Target, a periplasmic heavy metal sensor from an Acidobacteriota bacterium: MKSFRFRLLIAGLAVLMGTVAGHSQTAEDAPPPPPMHGHHMGMGMGMGGHMAFLAKQLNLTDDQKSQMKAVWQKESPTMKPLFQQQRLIDQQLRQYVEGSFDQDKVQALANQKAQIQAQMTVAETRIHNQMYQLLTPDQQGQLKQIEAKHEARMQQHMNQQPAPPPEQ

Starting binder, an 80-residue, three-helix minibinder: SDEDEEKKLFFQQMLPAVKDLLSLYDELQEERKKKGEDDKEINELLDEIEDQFMMFFYLMKENGLDFDDLMEMFNLFLDN

Backbone model:
Amino acid sequence: MKSFRFRLLIAGLAVLMGTVAGHSQTAEDAPPPPPMHGHHMGMGMGMGGHMAFLAKQLNLTDDQKSQMKAVWQKESPTMKPLFQQQRLIDQQLRQYVEGSFDQDKVQALANQKAQIQAQMTVAETRIHNQMYQLLTPDQQGQLKQIEAKHEARMQQHMNQQPAPPPEQ
Amino acid sequence: SDEDEEKKLFFQQMLPAVKDLLSLYDELQEERKKKGEDDKEINELLDEIEDQFMMFFYLMKENGLDFDDLMEMFNLFLDN
Repeated sequence: MKSFRFRLLIAGLAVLMGTVAGHSQTAEDAPPPPPMHGHHMGMGMGMGGHMAFLAKQLNLTDDQKSQMKAVWQKESPTMKPLFQQQRLIDQQLRQYVEGSFDQDKVQALANQKAQIQAQMTVAETRIHNQMYQLLTPDQQGQLKQIEAKHEARMQQHMNQQPAPPPEQ
Repeated sequence: SDEDEEKKLFFQQMLPAVKDLLSLYDELQEERKKKGEDDKEINELLDEIEDQFMMFFYLMKENGLDFDDLMEMFNLFLDN
């Protein structure tokens, strides 16, 4: 049955992604990945992924797809330096986790990261607003329903026993 | 750093699997049209694929992939 092969592919992908997120370099048995490890998945950062995926669910026209690509491309000069700066700060902070802690230097890095994150939040909100405005009112309603469905699934996983394990 | 570049290569190597999941998502949507919108097994598989894609975008960002990489993945989803 294609459904069984497909479930194995999904489980395999989740294990690979969990290995990268863990930074362990050691593969362990595929733990049930609580989706809430991505505690920012419901935040604006995940909205870009939702909008891309919506081409499958909202029947976007070719014109809508072209304009959404243009929205992302227009913000590239703003977002690329912000992504690079945040990555460098995170690398520096990791050195103080793994080495000797220095309060003053960690505080300075944290302040810089906060300023970068504020700028990223403004730009992400602008991108998501512009993509949202490209949708028809019916598509906007469908998007709200899709997001509510995904939020309900995330909330249910946090409040219940772990998701059923993949077939071993 | 070298660790960040290794993570980029790893995510790029996953792109064929992402494309396979997108193709299979389309197949499942067509199968749902044939069996009816209430088929529980097909709906659960579609929900699982949706959750995996959202996790993939999140992990790209959290693991130091840059805006161009996220934009490339965004374009891949729109084009498929």

The site is mostly helical. The target offers a hydrophobic stretch from F6 to M17, nonpolar surfaces around F53 and W72, and basic residues including K56, K69, K80 and R153. All structures and binding outcomes here are computed, not measured.

Each round edits the reference, the best design so far. Edited residues are the binder's, and the partners they touch are the target's.

## Round 1: D26, Q52, F57, N75

D26→Q/Q52→R/F57→H/N75→F alters a salt bridge to K56 and packing against I10, G49 and K69, respectively. The predicted interaction is far weaker than the starting design's. No reliable pose emerges, and the four effects cannot be separated.

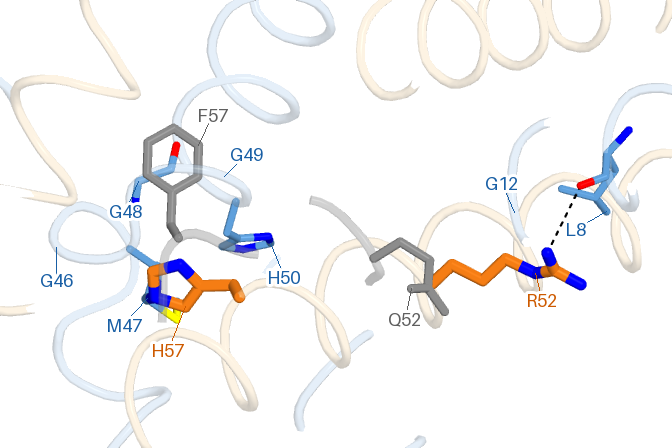
F57→H/Q52→R near target G12, G49 and H50, with old side chains gray, new ones orange and target residues blue. Each close-up shows one of several predicted models, with close polar atoms joined by dashes; a bond that most other predictions lack is treated as absent in the text.

## Round 2: L45, D47, Y58

Before L45→I/D47→E/Y58→V, L45 touches S3 and F6, D47 pairs with K149 and R153, and Y58 meets M41. The edits leave the modelled hold about as it was. E47 keeps the R153 bridge while I45 and V58 make little contact, suggesting that the lost packing is dispensable or offset.

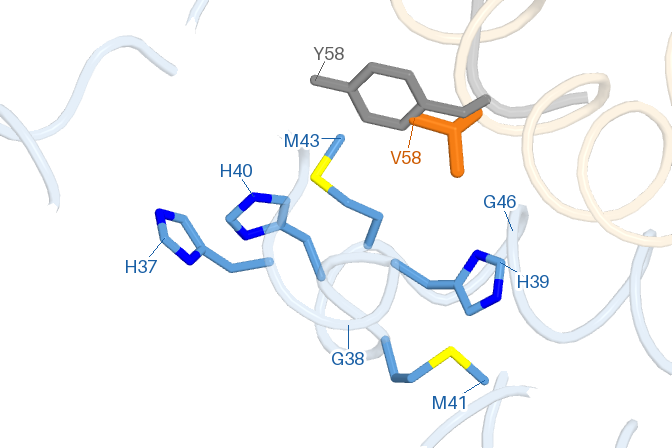
Y58→V near target H39 and M41.

## Round 3: M71

M71→R replaces a side chain lying against W72 and Q73. Predicted affinity is essentially unaltered. Arginine keeps both contacts and hydrogen-bonds to Q73, a gain perhaps cancelled by reduced packing at binder L70 and F74.

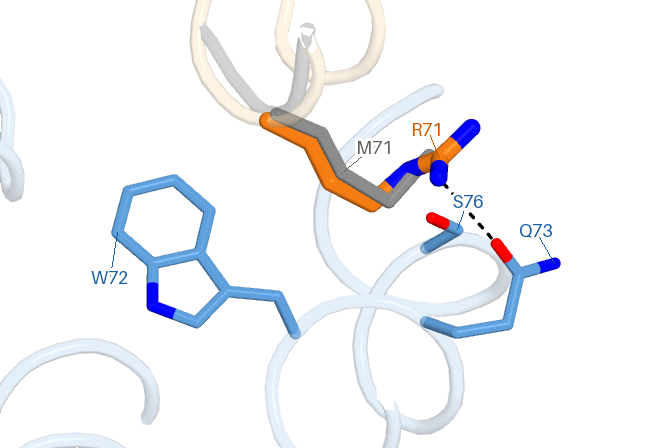
M71→R beside target W72, Q73 and S76.

## Round 4: F11, F57, D68, D79

In F11→E/F57→L/D68→A/D79→F, the original F11 has no stable partner, F57 touches G49, and the aspartates pair with K80 and K69. Carrying these edits, the binder is severely impaired in predicted binding. Its placement is uncertain, and removing two salt bridges is one plausible cause.

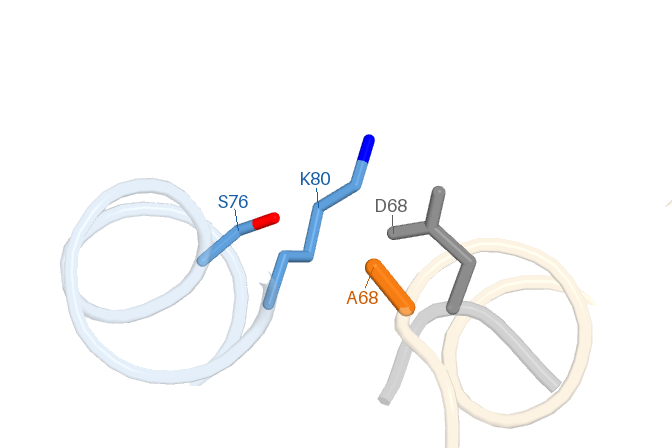
D68→A with target S76 and K80.

## Round 5: Q52, F53, F77

Q52→L/F53→I/F77→V changes a glutamine on I10 and two rings on target F53, with F77 also touching A52. The computed interaction keeps roughly the reference's strength. L52 meets L16, while I53 and V77 retain their partners, so smaller hydrophobics appear sufficient there.

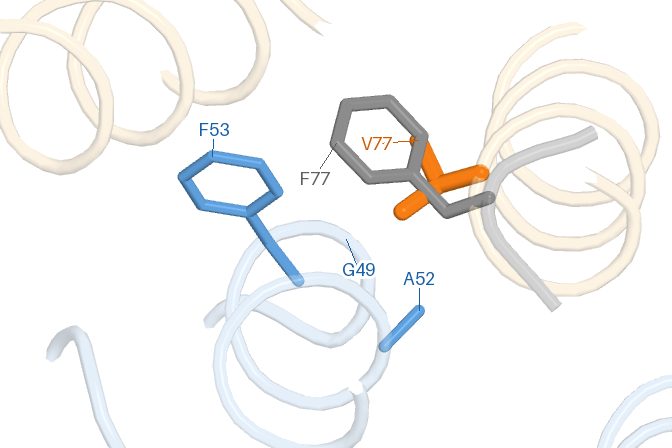
F77→V beside target A52 and F53.

## Round 6: D47, I49, Q52, F67

D47→N/I49→T/Q52→R/F67→I alters the bridges to K149 and R153, two neighbours of I10, and a ring nestled among W72, M79, F83 and I127. The predicted hold is looser than the reference's. The pose shifts, T49 and R52 lack stable partners, and I67 misses E75, S76 and I127. Poorer filling of that pocket may contribute.

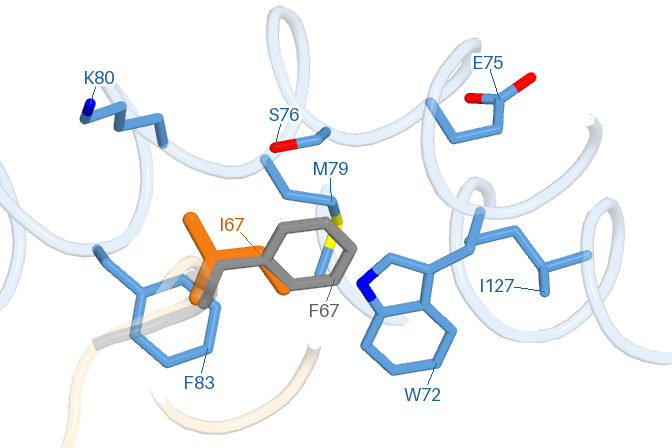
F67→I among target W72, M79, F83 and I127.

## Round 7: L21, E27, D47, F56

Before L21→F/E27→S/D47→N/F56→L, L21 touches L9, E27 pairs with K2, D47 with K149 and R153, and F56 meets M17. Predicted affinity improves, and this variant becomes the reference.

F21 spans L9 and L13, N47 hydrogen-bonds to R153, L56 keeps M17, and S27 has no lasting contact. Binder D51 gains a hydrogen bond to H150. Wider coverage of the hydrophobic helix may help, though no edit is isolated.

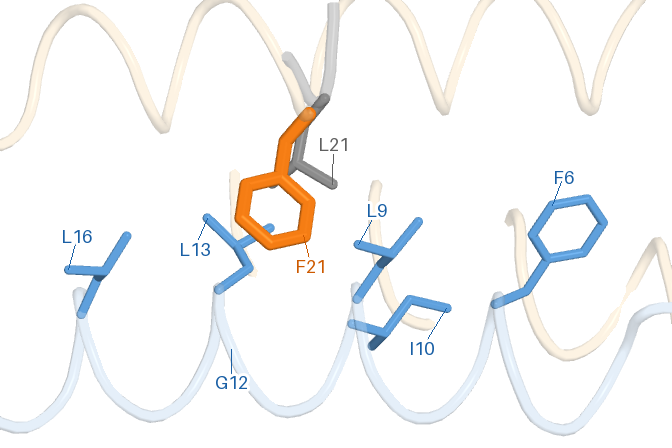
L21→F beside target L9 and L13.

## Round 8: E41, F67, F77

E41→K/F67→D/F77→I changes a residue grazing S3, the ring in the W72 pocket, and the ring on target A52 and F53. With these edits, modelled binding is greatly impaired. No dependable pose results. Burying aspartate among nonpolar side chains is costly, making F67→D the leading suspect.

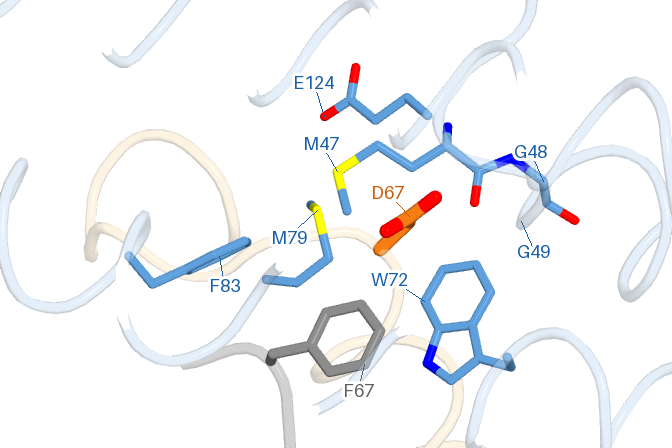
F67→D with target W72, M79 and F83.

## Round 9: Q29, Y58, G64

Ahead of Q29→H/Y58→F/G64→Q, Q29 has no regular partner, Y58 brushes M41, and G64 makes a backbone hydrogen bond with R87. The predicted interaction loses much of its strength. The model cannot place the binder securely, possibly because its loop needs backbone angles that favor glycine.

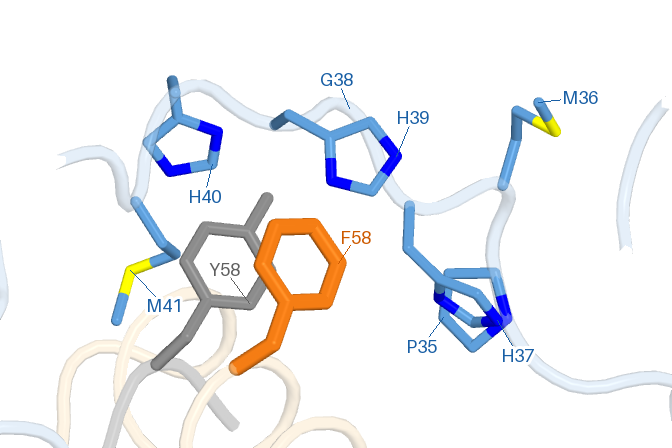
Y58→F near target P35, H39 and M41.

## Round 10: M54

M54→F replaces a methionine lying against target H50, F53, L54 and H150. The edit leaves the predicted hold tighter and is carried forward. F54 trades target L54 for M43 and keeps the other partners. A flat, rigid ring probably fits the two histidines better than a flexible chain does.

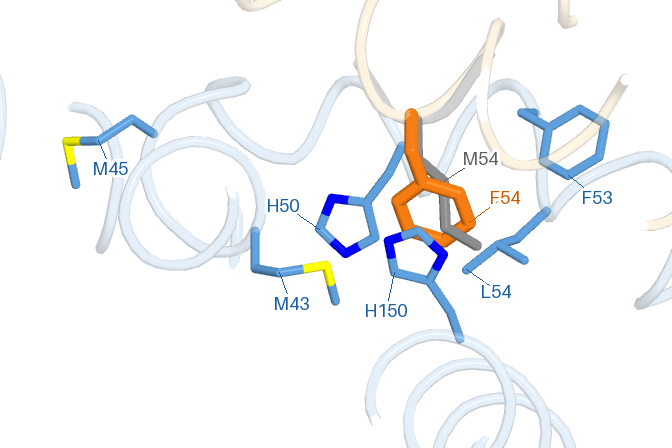
M54→F among target M43, H50, F53 and H150.

## Round 11: M14

M14→Y changes a residue with no persistent contact in the current reference. Expected affinity is compromised. Y14 reaches I10, but binder L70 loses M47 and binder K7 approaches the like-charged target R87. These indirect changes may outweigh the new contact.

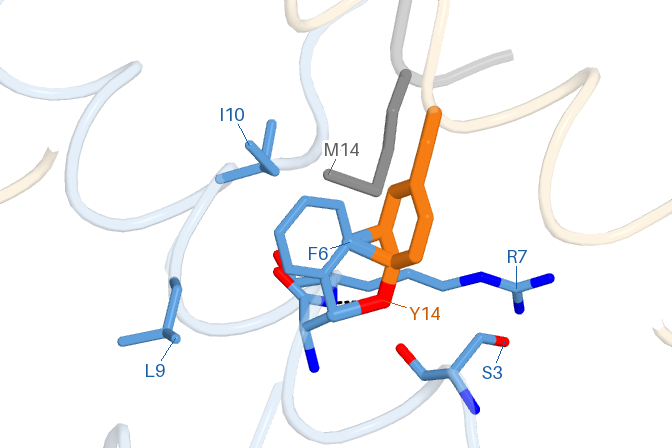
M14→Y near target F6, L9 and I10.

## Round 12: L78

L78→M replaces a leucine that rests against A52, K65 and K69 and makes a backbone hydrogen bond with K65. Carrying this edit alone, the binder is predicted to bind far more weakly. There is no trustworthy pose to inspect, but leucine's branched shape may matter beyond its hydrophobicity.

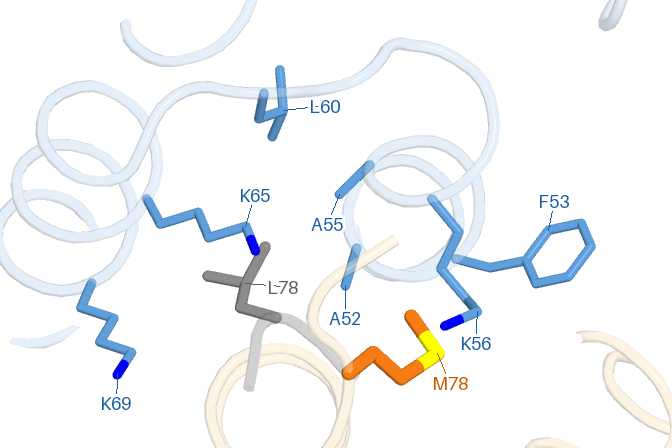
L78→M with target A52, K65 and K69.

## Round 13: L28, E50, F67, L70

Before L28→D/E50→K/F67→Q/L70→F, L28 has no stable contact, E50 pairs with R153, and F67 and L70 both touch M47, W72 and F83. The computed hold is far looser, with no settled pose. Repulsion from R153 and a polar group in the pocket are both plausible causes.

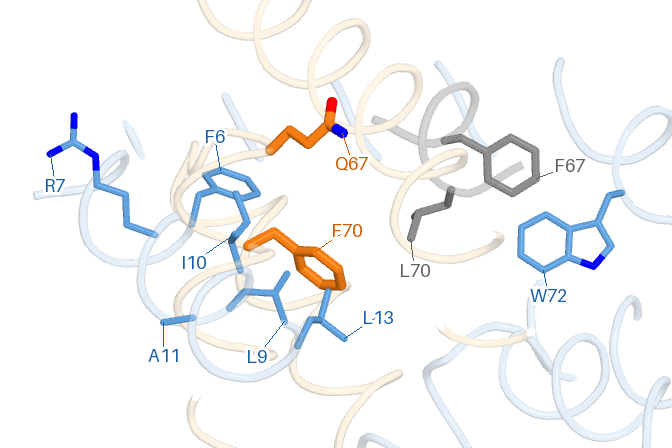
F67→Q/L70→F with target F6, I10, L13 and W72.

## Round 14: L65

L65→I alters a loop residue that only skims F83. Predicted affinity falls below the reference's. I65 lightly touches F83 and R87, and binder F67 loses I127 while packing grows elsewhere. These mixed changes do not clearly explain the result.

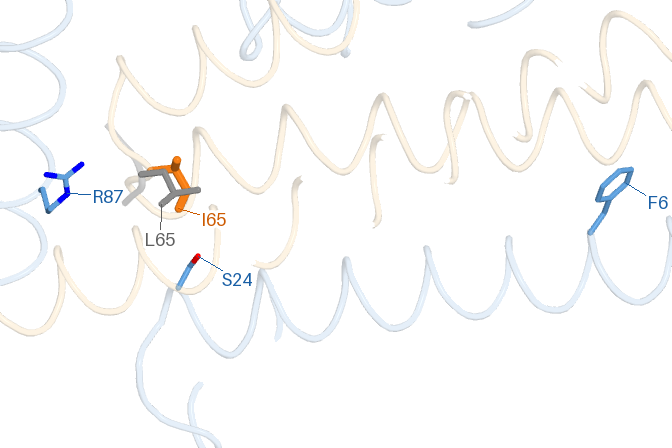
L65→I near target F6, S24 and R87.

## Round 15: L24, M71, F77

Prior to L24→I/M71→Q/F77→V, L24 lacks a steady partner, M71 touches W72 and Q73, and F77 meets target A52 and F53. With these edits, the binder is improved in predicted binding and becomes the reference.

I24 engages F6 and L9, Q71 keeps W72 and hydrogen-bonds to Q73, and V77 retains both partners. Round 3 gained a Q73 hydrogen bond and round 5 included V77, each without net benefit. That hints at I24 but does not isolate it.

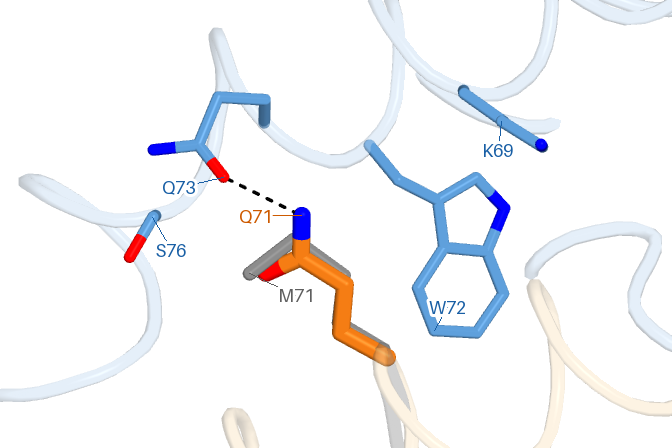
M71→Q beside target W72 and Q73.

## Round 16: K7, L70, Q71

K7→R/L70→E/Q71→D changes an unengaged lysine, a leucine on W72 and F83, and the glutamine bonded to Q73. The modelled interaction is much weaker than the reference's. The binder docks differently, with E70 bridging to R87 and neither of the other new residues in stable contact. Two carboxylates probably suit the aromatic surface poorly.

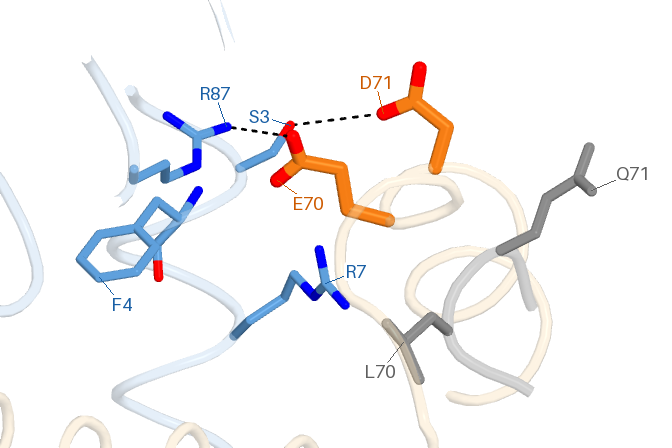
L70→E/Q71→D with target F4, R7 and R87.

## Round 17: M14, E50, K61

Before M14→Y/E50→T/K61→I, M14 touches V20, E50 pairs with R153, and K61 lies on F83 while pairing with E124. The edits leave the predicted hold far looser. No convincing pose forms. Losing both salt bridges may compound the cost of M14→Y seen in round 11.

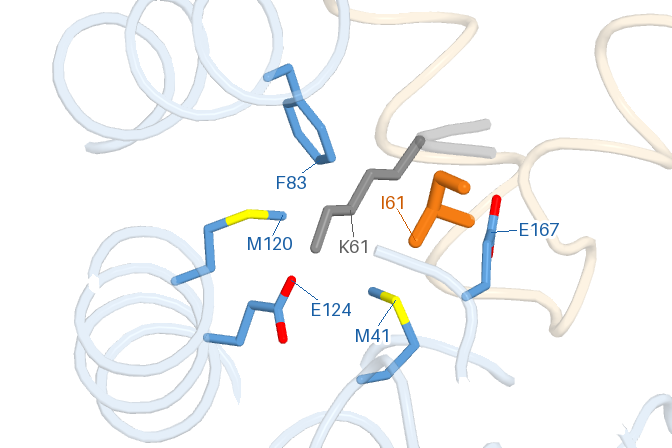
K61→I near target F83, M120 and E124.

## What the target wants

The best design comes from round 15 and is predicted to bind far better than the start. It carries L21→F/L24→I/E27→S/D47→N/M54→F/F56→L/M71→Q/F77→V.

Final sequence: SDEDEEKKLFFQQMLPAVKDFLSIYDSLQEERKKKGEDDKEINELLNEIEDQFFMLFYLMKENGLDFDDLQEMFNLVLDN

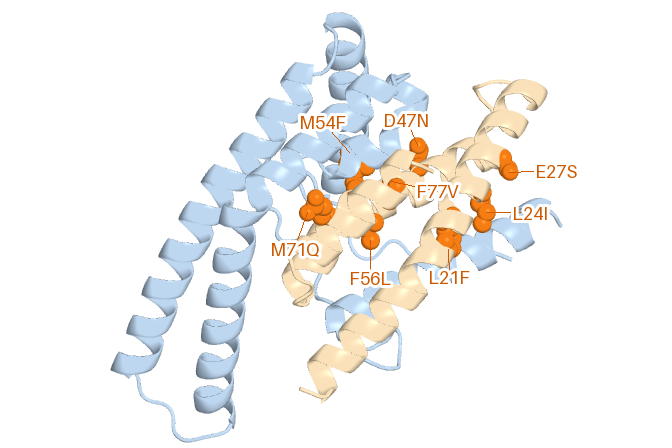
The final complex, with the target pale blue, the binder pale orange and side chains that differ from the start as orange spheres.

The predictions favor well-fitted hydrophobic side chains on all three binder helices. Single edits give the firmest evidence: phenylalanine at 54 against target H50 and H150, leucine rather than methionine at 78, leucine rather than isoleucine at 65, and methionine rather than tyrosine at 14.

Grouped edits and modelled contacts support binder F21 and I24 along the target's hydrophobic helix, and binder F67, L70 and F74 around target W72. Smaller hydrophobics seem adequate at binder 56 and 77, while 71 accepts a long polar side chain that reaches target Q73.

Around this core, the models favor complementary charges: binder D26, E50, D68 and D79 facing target K56, R153, K80 and K69, and binder K61 facing target E124. They argue against removing these pairs, putting charged or polar groups at binder 67 or 70, or placing arginine at 52, although each of those changes is tested only alongside others.